Side-chain replacements in a minibinder against a DUF4145 domain protein

Target, a DUF4145 domain-containing protein from Actinomycetes: MQLDPRARRCVVEALAAYCQGLFLGCASMLGAASEGAWYVAGEQLRHLDARLARALDGDNIVTVMNRISEVLRQTRTLRITVDELRAQAALLRQLRNYGVHPRSDHLERYFTDSGAAILLMETHTYLGRLTDAVSTCLTDHDESAEE

Starting binder, 83 residues: MSARARRRSFLSLFFPIIAGADPENREAYQEILDEFEEEMEELDDDDDDDDDDDEFEELFRFAALRLLRRLRRAYLRRRRRRR

Predicted structure:
Amino acid sequence: MQLDPRARRCVVEALAAYCQGLFLGCASMLGAASEGAWYVAGEQLRHLDARLARALDGDNIVTVMNRISEVLRQTRTLRITVDELRAQAALLRQLRNYGVHPRSDHLERYFTDSGAAILLMETHTYLGRLTDAVSTCLTDHDESAEE
Amino acid sequence: MSARARRRSFLSLFFPIIAGADPENREAYQEILDEFEEEMEELDDDDDDDDDDDEFEELFRFAALRLLRRLRRAYLRRRRRRR
């Protein structure tokens, strides 16, 4: 079970930033890893939904994630997982945006040694769960198509 | 997700860091990874048959955080020496 290669590279870069004490940089790179992973998930699922395929041709990641979520939720066992994946994606997006508009004091805990380490480990787990969800969804659709 | 798959995936993040490091740094980072591997082996001995994924997840989380902090400290020690 491997992370998507683009997301993995971003997480490795985040690890390097963490080691240097660049905690904002670490969080931003984890946000980039998350966004990249969702685009890859979208490309893997685009043949299942024309609305998703059209969203991928645009620039709006939020719309892409919404379309991916709709496709994933067609698989009954993934519905709770999708909610959890979306919550984590939202957090990482807020942390990446924090560097541009630092207005959320409760996010400051992630820009410390311990907070960034927790975020890095949790993001690795989250990205793996996204990959697993896509695989489960694809398997479910293949079985339905054979009927 | 199995605990073994999760551990293997997490460890793979360190391979590029080790491969790209100077020989001296590579040795220090590898020593830290070796100690993490020993810690993980003790966790696996505890409970392969147990349905208790939440407890294993918490123990793995602490070990992973310790690994990350040790790696950062090793990096900072090397940086101070370089001036």

The site is a largely helical surface of the target. Binder helix 1 lies against target R8, V11, V12, L15 and H124, while helix 3 covers Y18, C19, Q20, F23 and the stretch from D113 to E122. All structures and outcomes here are computed, and none has been checked by experiment. Each round alters the running best, initially the starting binder.

Round 1. L13D/L68E replaces the leucines resting on target V11 and H124 (L13) and on target Y18, A117 and L120 (L68). The result is a large predicted loss, with no reliable placement of the binder. Burying carboxylates against mostly nonpolar surface probably costs hydration that nothing repays.

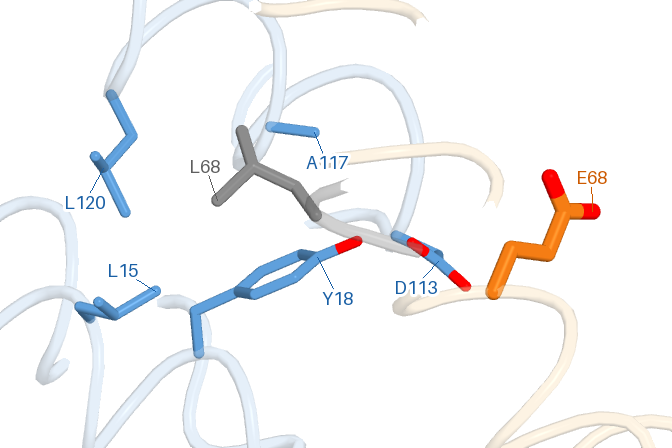
L68E laid onto the earlier pose near target Y18, A117 and L120, with the old side chain gray, the new one orange and target residues blue. The close-ups each come from a single predicted structure, whose polar contacts are dashed; the text goes by what most predictions agree on, which may be fewer bonds.

Round 2. L13F/L65F/L68N changes the same leucines along with L65, which lies on target A117 and I118. The modelled interaction gets much weaker, and its geometry is uncertain. The rings may be too bulky, or asparagine too short and polar for the patch beneath position 68.

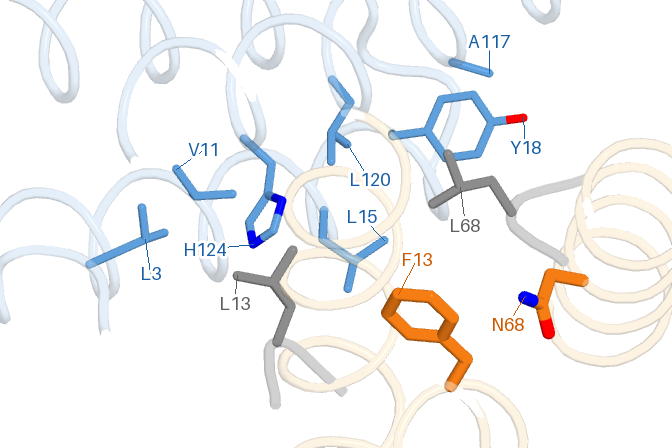
L13F and L68N laid onto the earlier pose near target V11, Y18, L120 and H124.

Round 3. L68R/L71R/Y75Q alters L68 together with L71, which touches target C19, and Y75, which covers target C19 and Q20. This variant is predicted to bind far worse and finds no dependable pose. Charged and polar groups plausibly make poor substitutes along this hydrophobic face of helix 3.

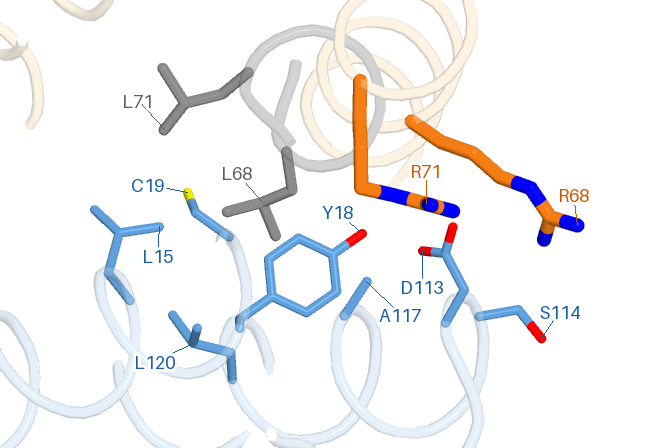
L68R and L71R laid onto the earlier pose near target Y18, C19, A117 and L120.

Round 4. In M40A/R61I, M40 of helix 2 has no lasting target contact, whereas R61 lies on target M121 and forms a salt bridge with E122. A predicted loss follows, without a trustworthy pose. Isoleucine cannot keep the bridge, but shortening M40 could equally disturb the binder's own fold.

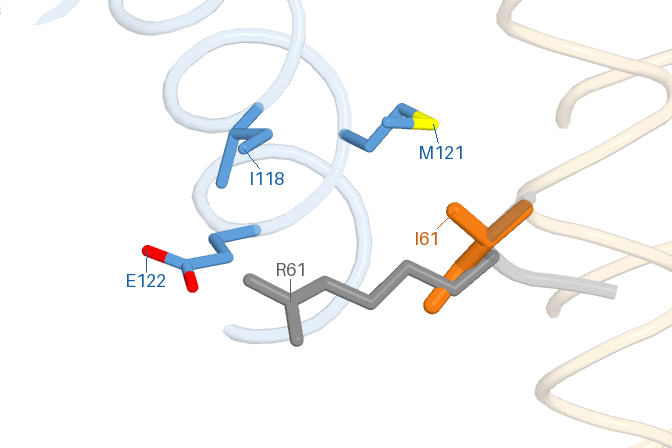
R61I near target I118, M121 and E122.

Round 5. F60I/R72L replaces F60, which has no persistent target contact, and R72, which lies across target Y18, C19 and F23, hydrogen-bonds to the Y18 backbone and pairs with D113. The modelled interaction gets weaker and the placement becomes doubtful. Leucine can supply neither polar interaction, a likely contributor. The starting binder remains the running best.

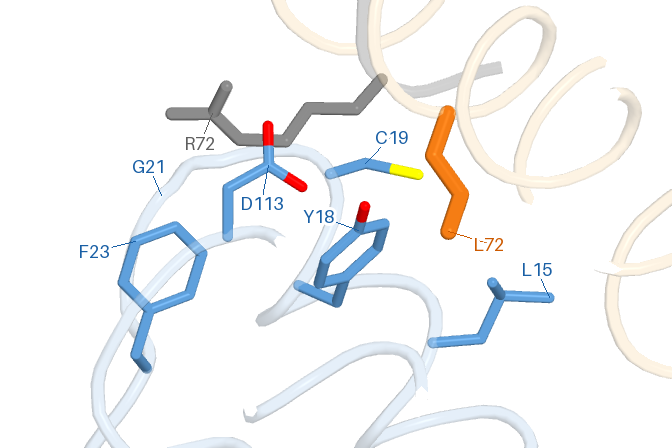
R72L laid onto the earlier pose near target Y18, C19, F23 and D113.

Round 6. S9D/A64G/L65V involves S9, hydrogen-bonded to target H124; A64, grazing target M121; and L65, on target A117 and I118. The outcome is a predicted gain, and all three are carried forward. D9 keeps the hydrogen bond and adds a salt bridge to target R8, while G64 and V65 retain their predecessors' contacts. Binder F10 and F60 now reach target M121 and binder L13 reaches R8, although binder L71 leaves C19. The new charge pair may help, as may a closer fit allowed by smaller side chains.

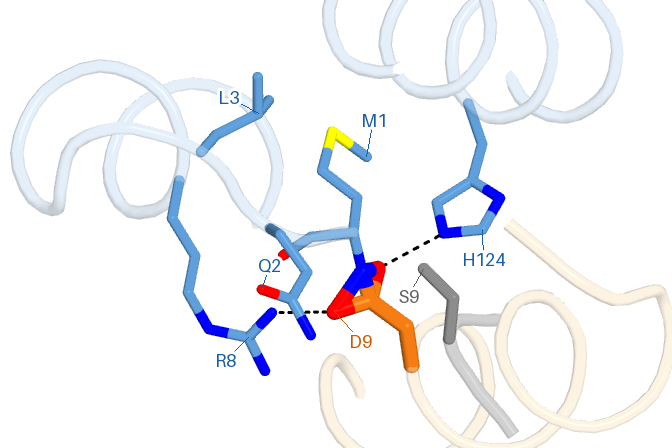
S9D near target L3, R8 and H124.

Round 7. I17F/R61I replaces I17, on target L15, and R61, which by now only brushes target M121 and E122. The variant is predicted to bind better and becomes the running best. F17 reaches target C19, and I61 settles on M121, so both plausibly add nonpolar packing. Unlike in round 4, R61 has no salt bridge to give up, and M40 is intact.

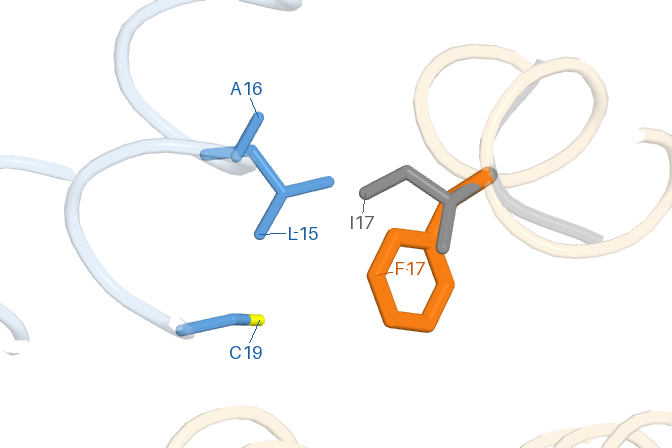
I17F near target L15, A16 and C19.

Round 8. M1H/F10H/F17V changes binder M1, touching the target's own M1; F10, on target M121 and H124; and F17, on target C19. The modelled interaction gets weaker. H1 loses steady contact, H10 merely skims H124, and V17 lies on L15 instead. Binder D9 loses its bonds to target R8 and H124, and binder S12 its bond to R8. Thinner hydrophobic packing may loosen helix 1 as a whole.

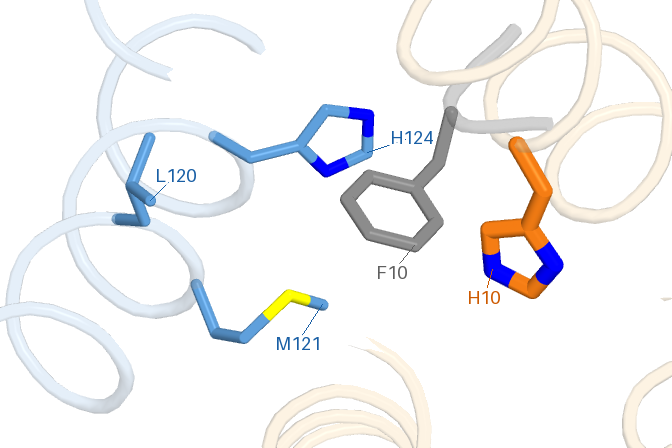
F10H near target L120, M121 and H124.

Round 9. F17Y/V65A/R72S alters F17, on target C19; V65, on target A117 and I118; and R72, bonded to target Y18 and D113. Predicted binding is worse. Y17 adds target A16 and A65 keeps the same neighbours, but S72 retains only packing against Y18. Binder I61 and R69 pick up target E122 and S114 respectively, while binder S12 and Y75 let go of R8 and Q20. Losing the arginine's polar anchoring is a likely cause, though not an isolated one.

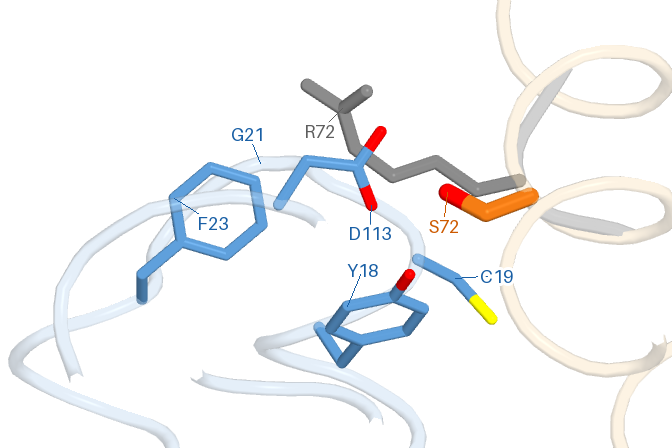
R72S near target Y18, C19, F23 and D113.

Round 10. D9S/F17Y replaces D9, bonded to target R8 and H124, and F17, on target C19. This brings a predicted loss. S9 still hydrogen-bonds to H124 but cannot form the R8 salt bridge. Y17 shifts to target L15 and A16, bonding to the A16 backbone, and binder L13 leaves target V12. The missing charge could be responsible, but so could the tyrosine, which this round shares with round 9.

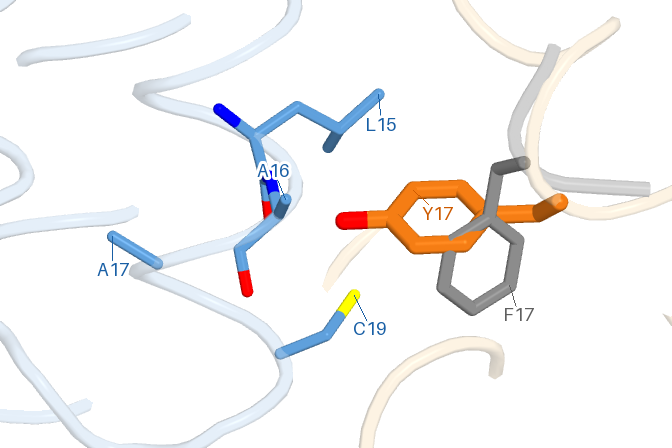
F17Y near target L15, A16 and C19.

Round 11. D9K/G64A/R69E changes D9, paired with target R8; G64, grazing target M121; and R69, paired with target D113. The modelled interaction gets far weaker, and no credible pose emerges. Both charge reversals would set like charges together, probably a greater problem than restoring the original alanine.

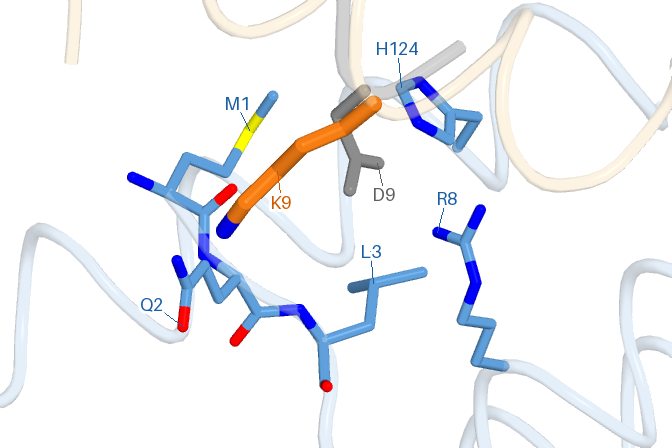
D9K laid onto the earlier pose near target R8 and H124.

Round 12. V65L/L71M/R72G replaces V65, on target A117 and I118; L71, currently without steady target contact; and R72, bonded to target Y18 and D113. The predicted loss is large and the binder's position unresolved. The starting binder accommodates L65, so suspicion falls more on G72, which removes the arginine's contacts and may destabilize helix 3.

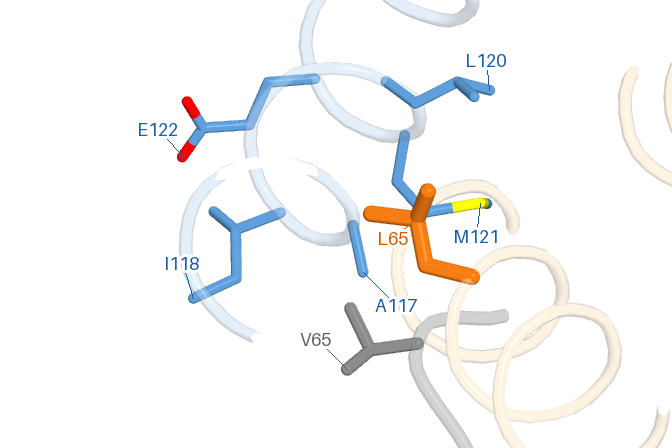
V65L laid onto the earlier pose near target A117, I118 and M121.

Round 13. A5R/R79Q changes residues that only just reach the target, A5 at its M1 and R79 at its Q20. Predicted binding is essentially unchanged. Neither new side chain holds a contact, suggesting that these positions lie outside the working interface. The round 7 design remains the running best.

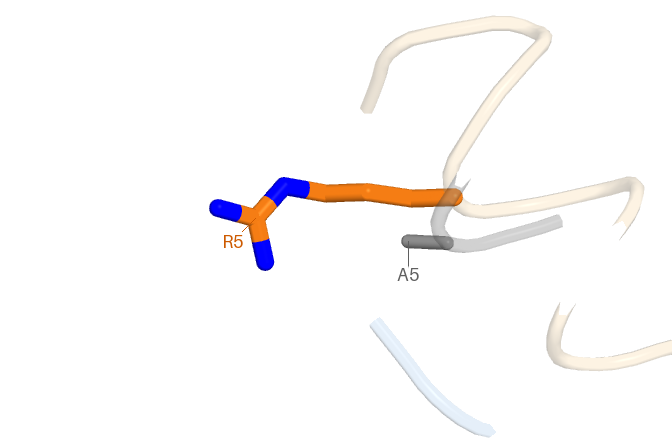
A5R, with no target residue close enough to be drawn.

Round 14. D9E/F14L/L68I involves D9, bonded to target R8 and H124; F14, on target L15; and L68, on target Y18, A117, L120 and M121. The modelled interaction gets stronger, and all three are kept. E9 preserves the salt bridge and rests on target L3 and H124 without the hydrogen bond. L14 mostly withdraws from target L15, which I68 and binder F17 now reach. Binder F17 also gains target A16 and binder R69 gains S114, while binder I61 leaves M121. Repacking around target L15 may underlie the gain.

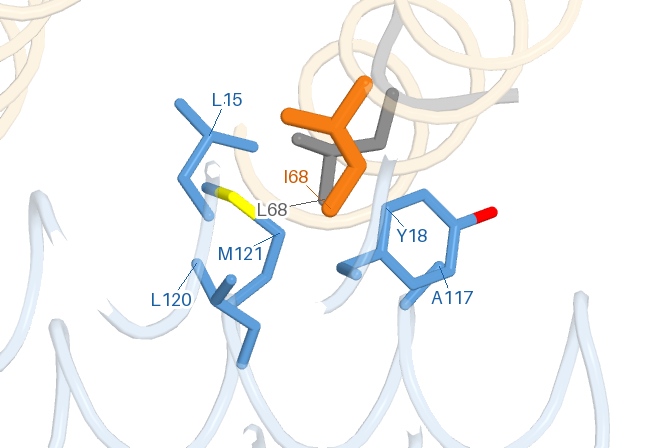
L68I near target L15, Y18, A117, L120 and M121.

Round 15. R26Q/L33E/I68L replaces R26 and L33, helix 2 residues with no regular target contact, and I68, whose contacts include target L15. The variant is predicted to bind worse. Q26 and E33 stay clear of the target, and L68 loses L15. Binder L14 regains target L15 and binder I61 meets M121 and E122, but binder R6 and R69 leave T125 and A117. The cost could lie in this repacking or in the effect of E33 on the fold.

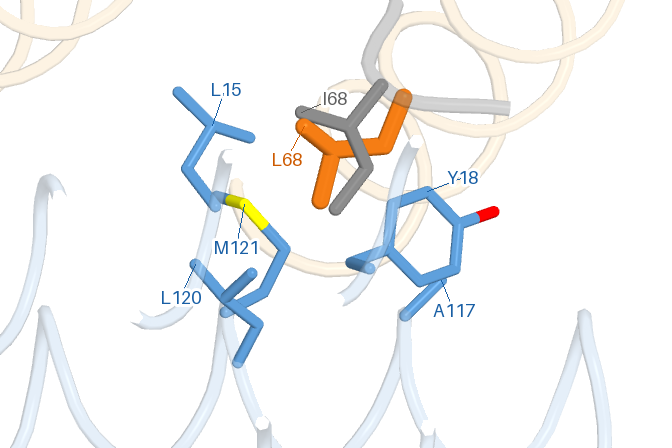
I68L near target L15, Y18, A117, L120 and M121.

Round 16. E9D/F15R/I68L changes E9, paired with target R8; binder F15, which holds no target contact; and again I68, on target L15 and the patch around L120. A predicted gain makes this the running best. D9 keeps the bridge and restores the hydrogen bond to target H124, R15 makes no steady contact, and L68 again loses L15. Binder R69 trades packing on target S114 and A117 for a hydrogen bond to S114, and binder R72 moves its backbone bond from target Y18 to C19. The polar changes may help, and I68L alone evidently does not decide the outcome.

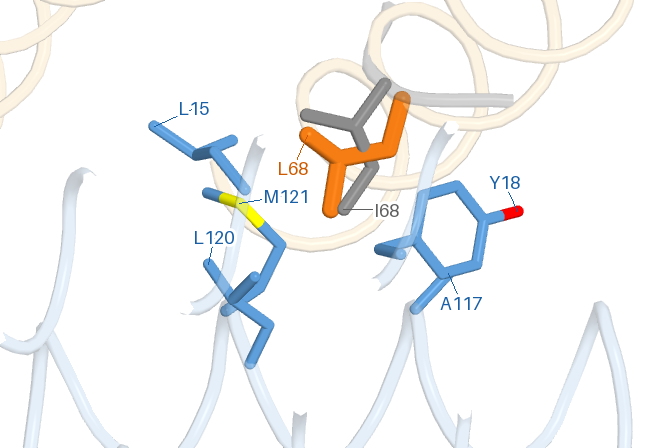
I68L beside target L15, Y18, A117, L120 and M121.

Round 17. F56L/L68I replaces F56, a helix 3 residue without stable target contact, and L68, on target Y18, A117, L120 and M121. Predicted binding improves, and both are retained. I68 recovers target L15, while L56 stays off the interface. Binder F10 gains target L120, and binder R69 returns to packing on S114 and A117, giving up its S114 hydrogen bond. The branched isoleucine may fill the site more fully, though an indirect effect of L56 cannot be excluded.

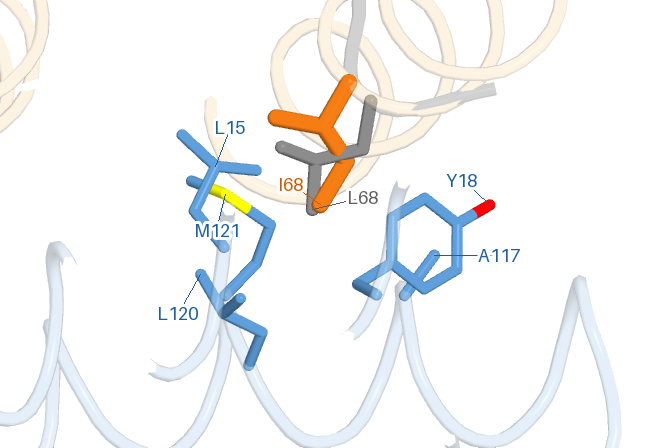
L68I beside target L15, Y18, A117, L120 and M121.

The round 17 design is the best overall, with a confidently modelled interface, and is predicted to bind far better than the start. It carries S9D/F14L/F15R/I17F/F56L/R61I/A64G/L65V/L68I.

Final binder: MSARARRRDFLSLLRPFIAGADPENREAYQEILDEFEEEMEELDDDDDDDDDDDELEELFIFAGVRLIRRLRRAYLRRRRRRR

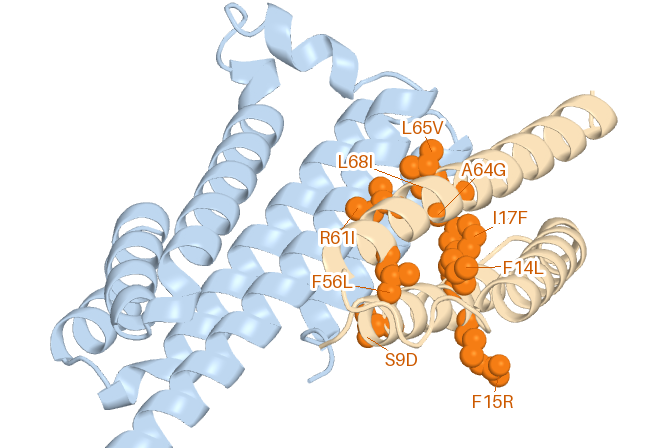
The final complex, with the target pale blue, the binder pale orange and side chains that differ from the start shown as orange spheres.

The predictions favor a hydrophobic centre bordered by complementary charges, although every round combines replacements and individual roles remain inferences. Binder position 68 suits an aliphatic side chain against target Y18, A117, L120 and M121. Leucine serves, and isoleucine also reaches L15. Around it, the favored binder residues are valine at 65 over target A117 and I118, leucine at 13 over V11 and V12, and phenylalanines at 10, by M121 and H124, and at 17, by L15, A16 and C19. Binder Y75 covers target C19 and Q20.

At the edges, the models favor an acid at binder position 9 facing target R8, with aspartate also bonding to H124, and arginines at 69 and 72 facing target D113. The changes to avoid, judging by the variants predicted to bind worse, are charged or polar residues at 10, 13 or 68, tyrosine or valine in place of F17, charge reversal at 9 or 69, and removal of R72.